# Mutations in a minibinder against a Cytophagales AIG2-like protein

The target was the gamma-glutamylcyclotransferase AIG2-like domain-containing protein from Cytophagales.

Target sequence: MEYLFVYGTLLSTFPENPFRLFLEKNTQFVGEAFTYGKLFLVDYYPGLIPNNHHENHKVFGEIVNFNGSLDILAYLDEYEDFNSNDISNSLYIRELKECFLLENNKSFNCHTYIYNKNVDNLKFLTNGRFILR

Starting binder sequence: MTDEEAFEVGRRVSRGELTVAEFVEILREAEGDREAFFMALHFYKRKYGSKLPPAIEAAVREVRQ

Backbone model:
Amino acid sequence: MEYLFVYGTLLSTFPENPFRLFLEKNTQFVGEAFTYGKLFLVDYYPGLIPNNHHENHKVFGEIVNFNGSLDILAYLDEYEDFNSNDISNSLYIRELKECFLLENNKSFNCHTYIYNKNVDNLKFLTNGRFILR
Amino acid sequence: MTDEEAFEVGRRVSRGELTVAEFVEILREAEGDREAFFMALHFYKRKYGSKLPPAIEAAVREVRQ
Repeated sequence: MEYLFVYGTLLSTFPENPFRLFLEKNTQFVGEAFTYGKLFLVDYYPGLIPNNHHENHKVFGEIVNFNGSLDILAYLDEYEDFNSNDISNSLYIRELKECFLLENNKSFNCHTYIYNKNVDNLKFLTNGRFILR
Repeated sequence: MTDEEAFEVGRRVSRGELTVAEFVEILREAEGDREAFFMALHFYKRKYGSKLPPAIEAAVREVRQ
């Protein structure tokens, strides 16, 4: 059983995203969650950046699980523009990251897409929550 | 259209450089298919940015109606 943490346009709060139907067919909702990190507004989508050593910012989202199908991750990697053969040029990098359920603080190691471009000119979403318009 | 077919539309956008006219054709081919249309725009914006050339904006309005 593998886990995915979503915090942007794949959140259940964006039902107009047709890729949500793909996720709903192939995953089960586990719960609302957070991971440690900083959230920036990239464009119509956000990006998660790791905290510095002394920082404790949180990014909020959802955990879903799936039965380890490589096709699911391959589709997600394409959607997020993660190329494992060219990591430095990828828009996002997929890593396992500890994420925590809001309900009970139970932790899971979740596949998470980390933004891989400069954020210096991007808006920091200080509440760690992505909301469209 | 199936999920795989919609992704294939997006892959055409991700493959080498596209002219504006070539992308407009991809959008028009995706007319009536919300998944294919979404994937085409998603991959274009990820690759080239969300500020769309005027011809693409016009095509988006035409197809989205």

All structures and outcomes were computed by a model, and none was measured in an experiment.

## R34K and R46W

The mutant combining R34K and R46W, both in binder helix 3, was inferior to the starting design by the score. The model could not place either protein reliably on the target, so contacts offered no explanation. Both mutations were dropped.

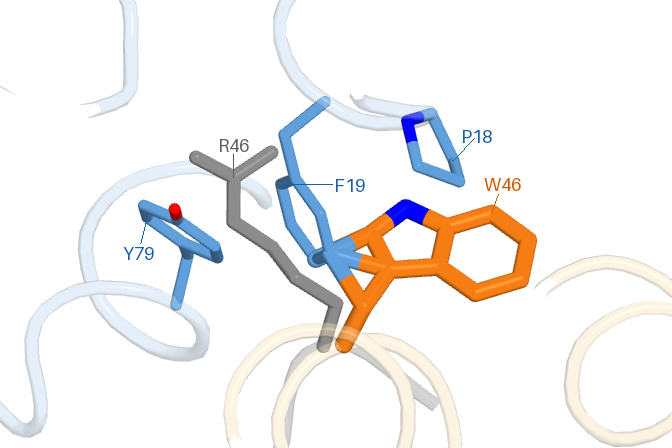
R46W near target P18, F19 and Y79, with the old binder laid onto the new pose (old side chain gray, new orange, target residues blue). The close-ups each come from a single predicted structure, whose polar contacts are dashed; only those that persist from model to model count as bonds in the text.

## D3I and K45M

D3I in helix 1 and K45M in helix 3 gave a large predicted gain, and the binder adopted a defined pose. I3 lay against target F19, F22 and Y75, while M45 rested on target Y44. Nonpolar side chains probably suited these aromatic surfaces better than charged ones, which are costly to remove from water. The two contributions could not be separated, and both mutations were carried forward.

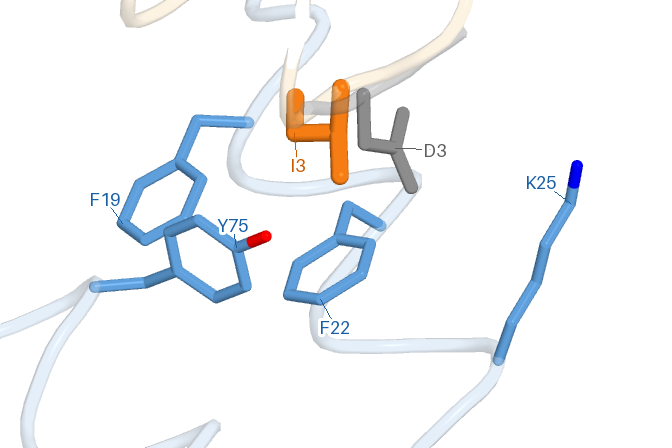
D3I beside target F19, F22, K25 and Y75.

## F43W and R46Q

With F43W and R46Q in helix 3, the mutant was far less likely to bind than the best design so far, by the model. F43 had touched target E78. R46 had lain against target Y45 and L91, hydrogen-bonded to the Y79 backbone and formed a salt bridge with E80. The pose became uncertain, perhaps through the lost charge or the larger ring, and the pair was discarded.

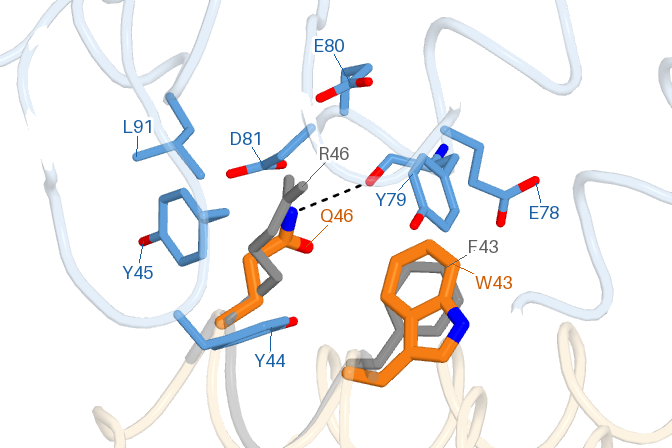
R46Q and F43W with target Y45, E78, Y79, E80 and L91.

## S14Q and E35D

S14Q in helix 1 and E35D in helix 3 were predicted to boost binding greatly, and both were kept. Position 14 had no consistent contact before or after. E35 had only grazed target P18, whereas D35 settled against it and hydrogen-bonded to the backbone of target R20 and L21. The shorter side chain plausibly positioned its carboxylate to meet backbone amides in that target helix, although an effect of S14Q was not excluded. Binder M39 also gained contact with target P18.

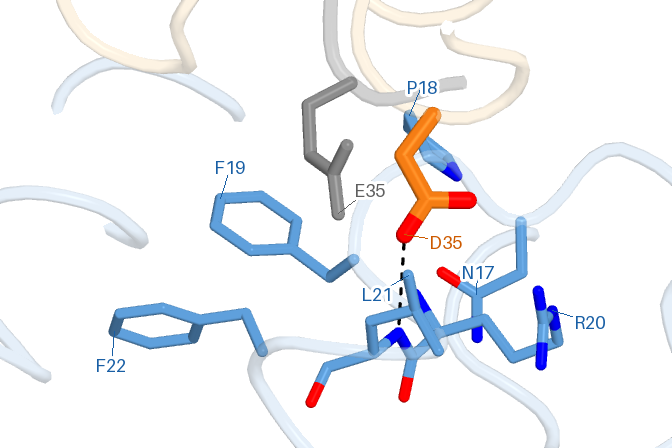
E35D near target P18, R20 and L21, with the old binder laid onto the new pose.

## M45K and R46Y

The neighboring mutations M45K and R46Y produced a predicted loss and were not retained. K45 stayed on target Y44 and added a salt bridge to D43. Y46 spread across target Y45, Y79, L91 and nearby residues but lacked arginine's salt bridge and backbone hydrogen bond. Binder D35 also lost its hydrogen bonds. The new contacts apparently did not compensate.

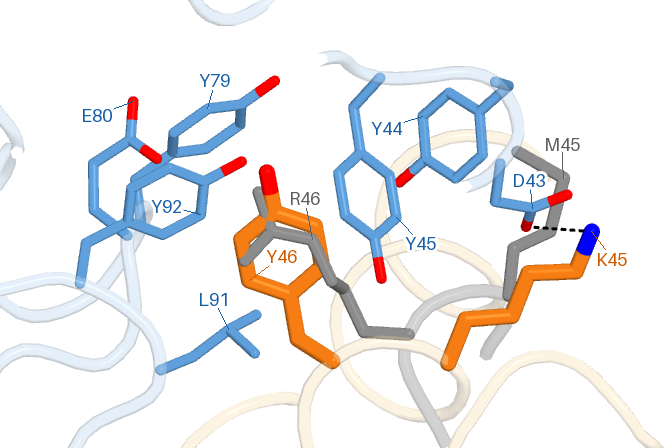
R46Y and M45K with target D43, Y44, Y45, Y79, E80 and L91.

## D35W and H42M

D35W and H42M, both in helix 3, made a mutant that was far inferior by the score. W35 covered target P18, F19 and F22 but gave up aspartate's hydrogen bonds. M42 still touched target Y44 and Y79, yet lacked the hydrogen bonds that histidine's side chain had made to them. Nonpolar contact seemed a poor substitute, and neither mutation was kept.

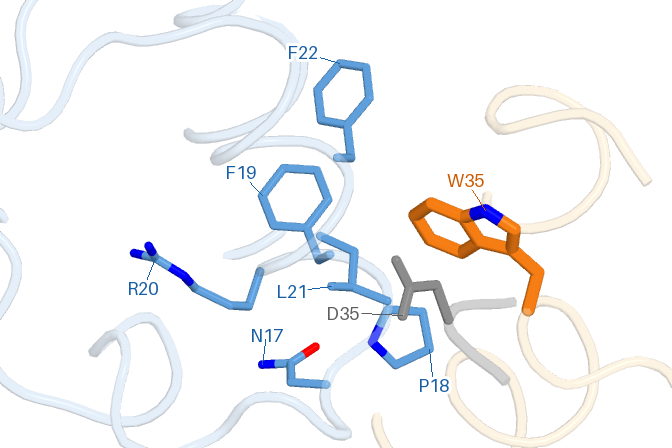
D35W beside target P18, F19, R20, L21 and F22.

## E4L and H42L

E4L in helix 1, together with H42L, was predicted to diminish binding sharply. L4 remained against target Y75 without glutamate's hydrogen bond. L42 contacted target P18, F19 and Y44 but could hydrogen-bond only through its backbone, and binder D35 lost its bonds to the target backbone. The missing polar contacts may have explained the result. The best design so far was unchanged.

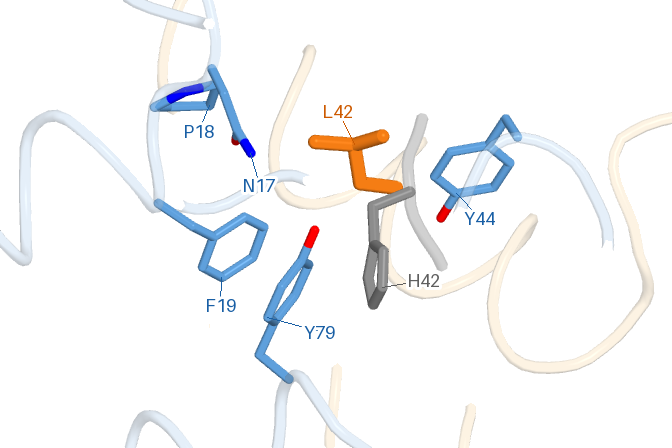
H42L among target P18, F19, Y44 and Y79.

## M45K and R46A

Pairing M45K with R46A brought a large predicted loss, and the mutant was set aside. It had no reliable pose. M45K had also been present in the milder loss with R46Y, so the comparison pointed to position 46. Alanine was probably too short to reach target Y45 and L91, which both arginine and tyrosine had contacted.

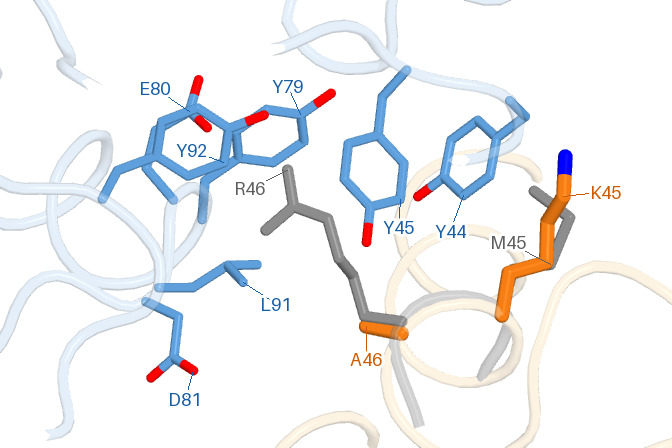
R46A and M45K laid onto the earlier pose, near target Y44, Y45, E80 and L91.

## H42P and R64G

H42P, combined with R64G in helix 4, left the protein much less likely to bind, by the model, and was rejected. H42 had bonded to target Y44 and Y79, and R64 had paired with target E16, but the mutant could not be placed with confidence. Proline may have distorted helix 3, while glycine could not supply a salt bridge.

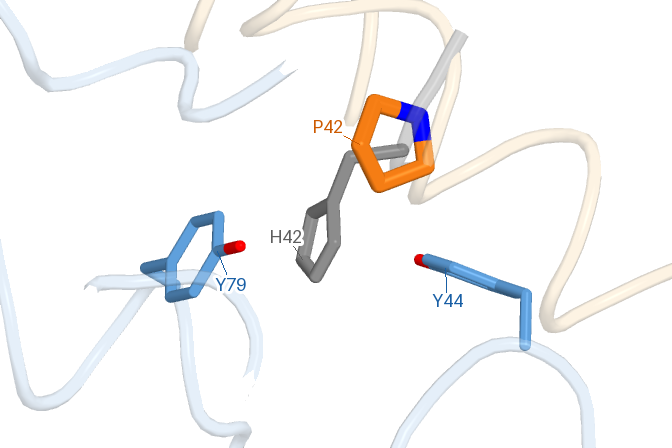
H42P laid onto the earlier pose, beside target Y44 and Y79.

## D35Q and F38Y

The helix 3 mutations D35Q and F38Y were far inferior by the score and were dropped. F38 had touched target E16 and P18, and Y38 formed new hydrogen bonds to target N17 and Y79. Q35, however, touched target P18 without bonding to the R20 and L21 backbone. That loss may have outweighed the new bonds, though the tyrosine could also have been unfavorable.

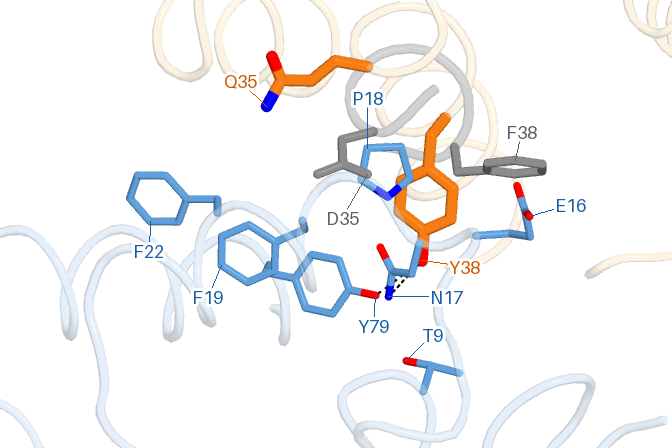
F38Y and D35Q with target E16, N17, P18 and Y79.

## R11E and S50L

R11E in helix 1 and S50L in a binder loop led to a large predicted loss. R11 had formed a salt bridge with target E78, and S50 had hydrogen-bonded to target D43 through both backbone and side chain. The mutant had no dependable pose, possibly because E11 repelled its former partner or because leucine lacked serine's hydroxyl. It was not carried forward.

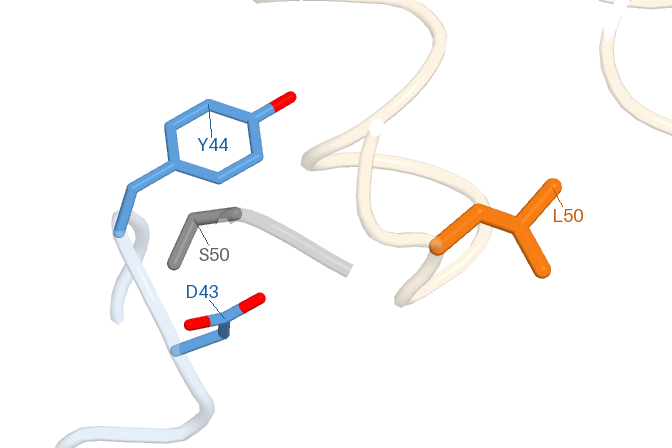
S50L laid onto the earlier pose, near target D43 and Y44.

## D35N and F38Q

D35N with F38Q was predicted to diminish binding greatly, and the pair was discarded. Q38 kept phenylalanine's contacts with target E16 and P18. N35 touched target L21 but made neither of aspartate's hydrogen bonds. Since asparagine and aspartate are similar in size, charge may have mattered here, although removal of the F38 ring was another possible cause.

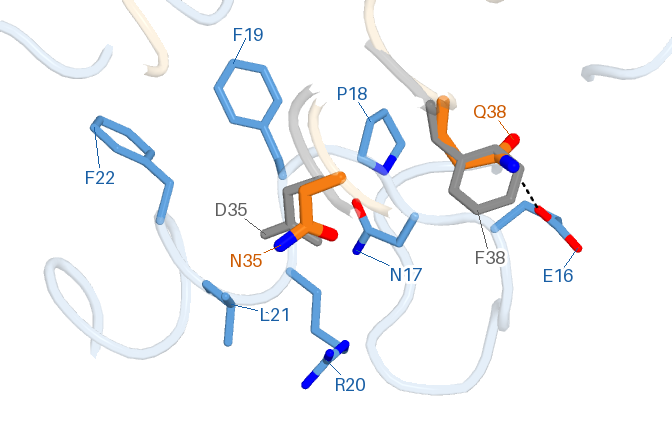
D35N and F38Q with target E16, P18, R20 and L21.

## A40V and E62R

A40V in helix 3 and E62R in helix 4 yielded a predicted gain, and this mutant became the best design so far. Neither position contacted the target consistently, before or after. Binder D35 acquired a salt bridge with target R20, which suggested an indirect adjustment, but the contacts did not reveal which mutation was responsible.

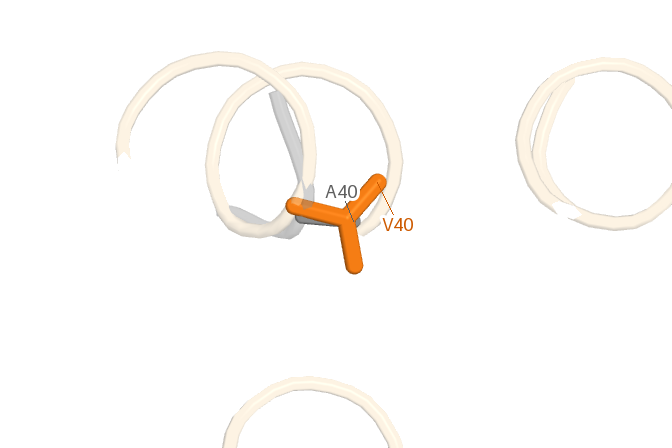
A40V, with no target residue close enough to be drawn.

## H42D and R64P

With H42D and R64P, the mutant was far less likely to bind, by the model, and was rejected. D42 still hydrogen-bonded to target Y44 and Y79 but lost histidine's close fit against T9, P18 and Y79. P64 gave up the salt bridge to target E16, and binder D35 lost its bonds to target R20. Hydrogen bonding alone may have been insufficient at position 42, though its role was not isolated.

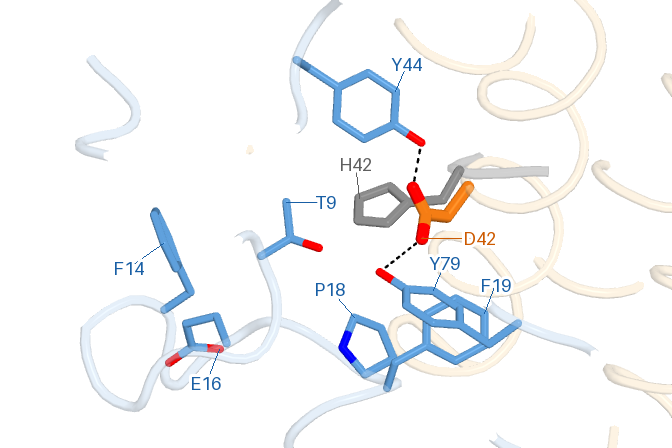
H42D among target T9, P18, F19, Y44 and Y79.

## D35Q and F43A

D35Q and F43A caused a large predicted loss and were not kept. D35 had engaged target P18, R20 and L21, and F43 had rested on target Y79. The model no longer settled on a pose, plausibly because the carboxylate and the aromatic ring were removed together.

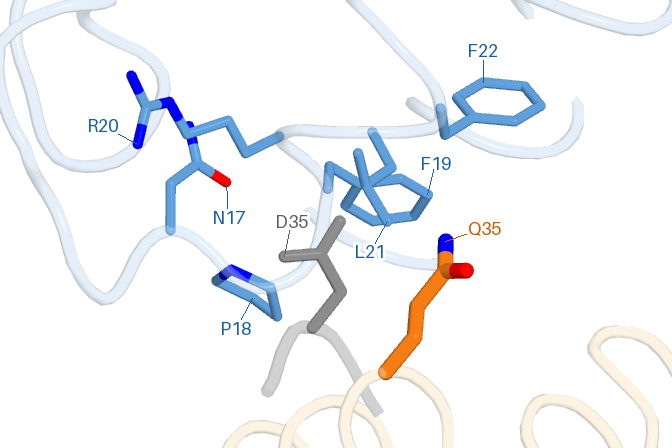
D35Q near target P18, R20 and L21.

## R34Q and R46H

The mutant carrying R34Q and R46H was inferior by the score, so the best design so far stood. Q34 hydrogen-bonded to the backbone of target P15, which R34 had only brushed. H46 retained just the contact with target L91, losing arginine's interactions with Y44, Y45, Y79 and E80. The shorter, mostly neutral histidine probably could not span this site.

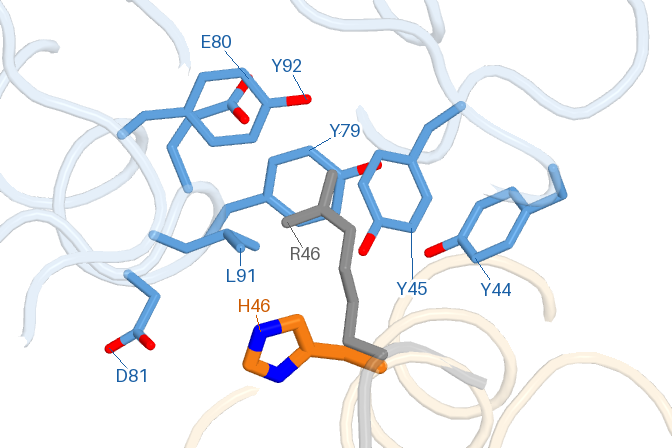
R46H with target Y44, Y45, Y79, E80 and L91.

## The resulting design and the target's preferences

The best design overall carried D3I, S14Q, E35D, A40V, K45M and E62R. It was far superior to the start by the score, and its interface was predicted with confidence.

Final binder sequence: MTIEEAFEVGRRVQRGELTVAEFVEILREAEGDRDAFFMVLHFYMRKYGSKLPPAIEAAVRRVRQ

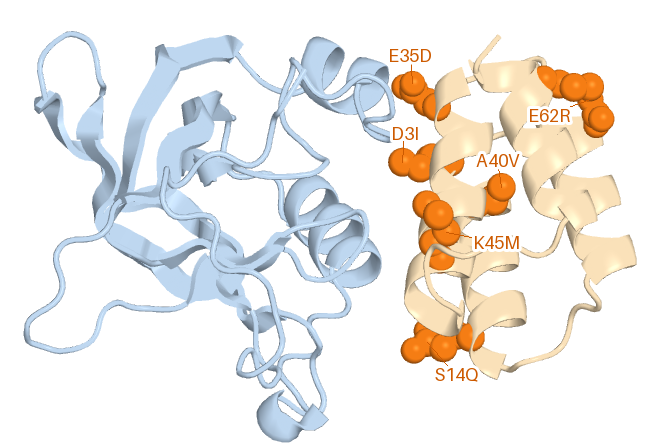
The final complex, with the target pale blue, the binder pale orange and side chains that differ from the start as orange spheres.

The predictions favored nonpolar side chains against the target's aromatic surfaces. Binder I3, F7, M39 and F43 together covered target F19, F22, Y75 and Y79, while binder M45 lay on target Y44.

They also favored specific polar residues in helix 3. These were a short, acidic D35 at target R20 and L21, an H42 that both fitted against and hydrogen-bonded to target Y44 and Y79, and a long, positive R46 reaching target E80. Around them, binder E4, R11, S50 and R64 made polar contacts with target Y75, E78, D43 and E16, respectively, and binder F38 touched target E16.

Because mutations came in pairs, these individual preferences remained inferences. Still, every mutant that replaced D35, F38, H42, F43 or R46 was predicted to bind less well, even when it made new contacts. The predictions argued against such replacements, against charges at binder positions 3 and 45, and against trading well-placed hydrogen bonds for hydrophobic bulk.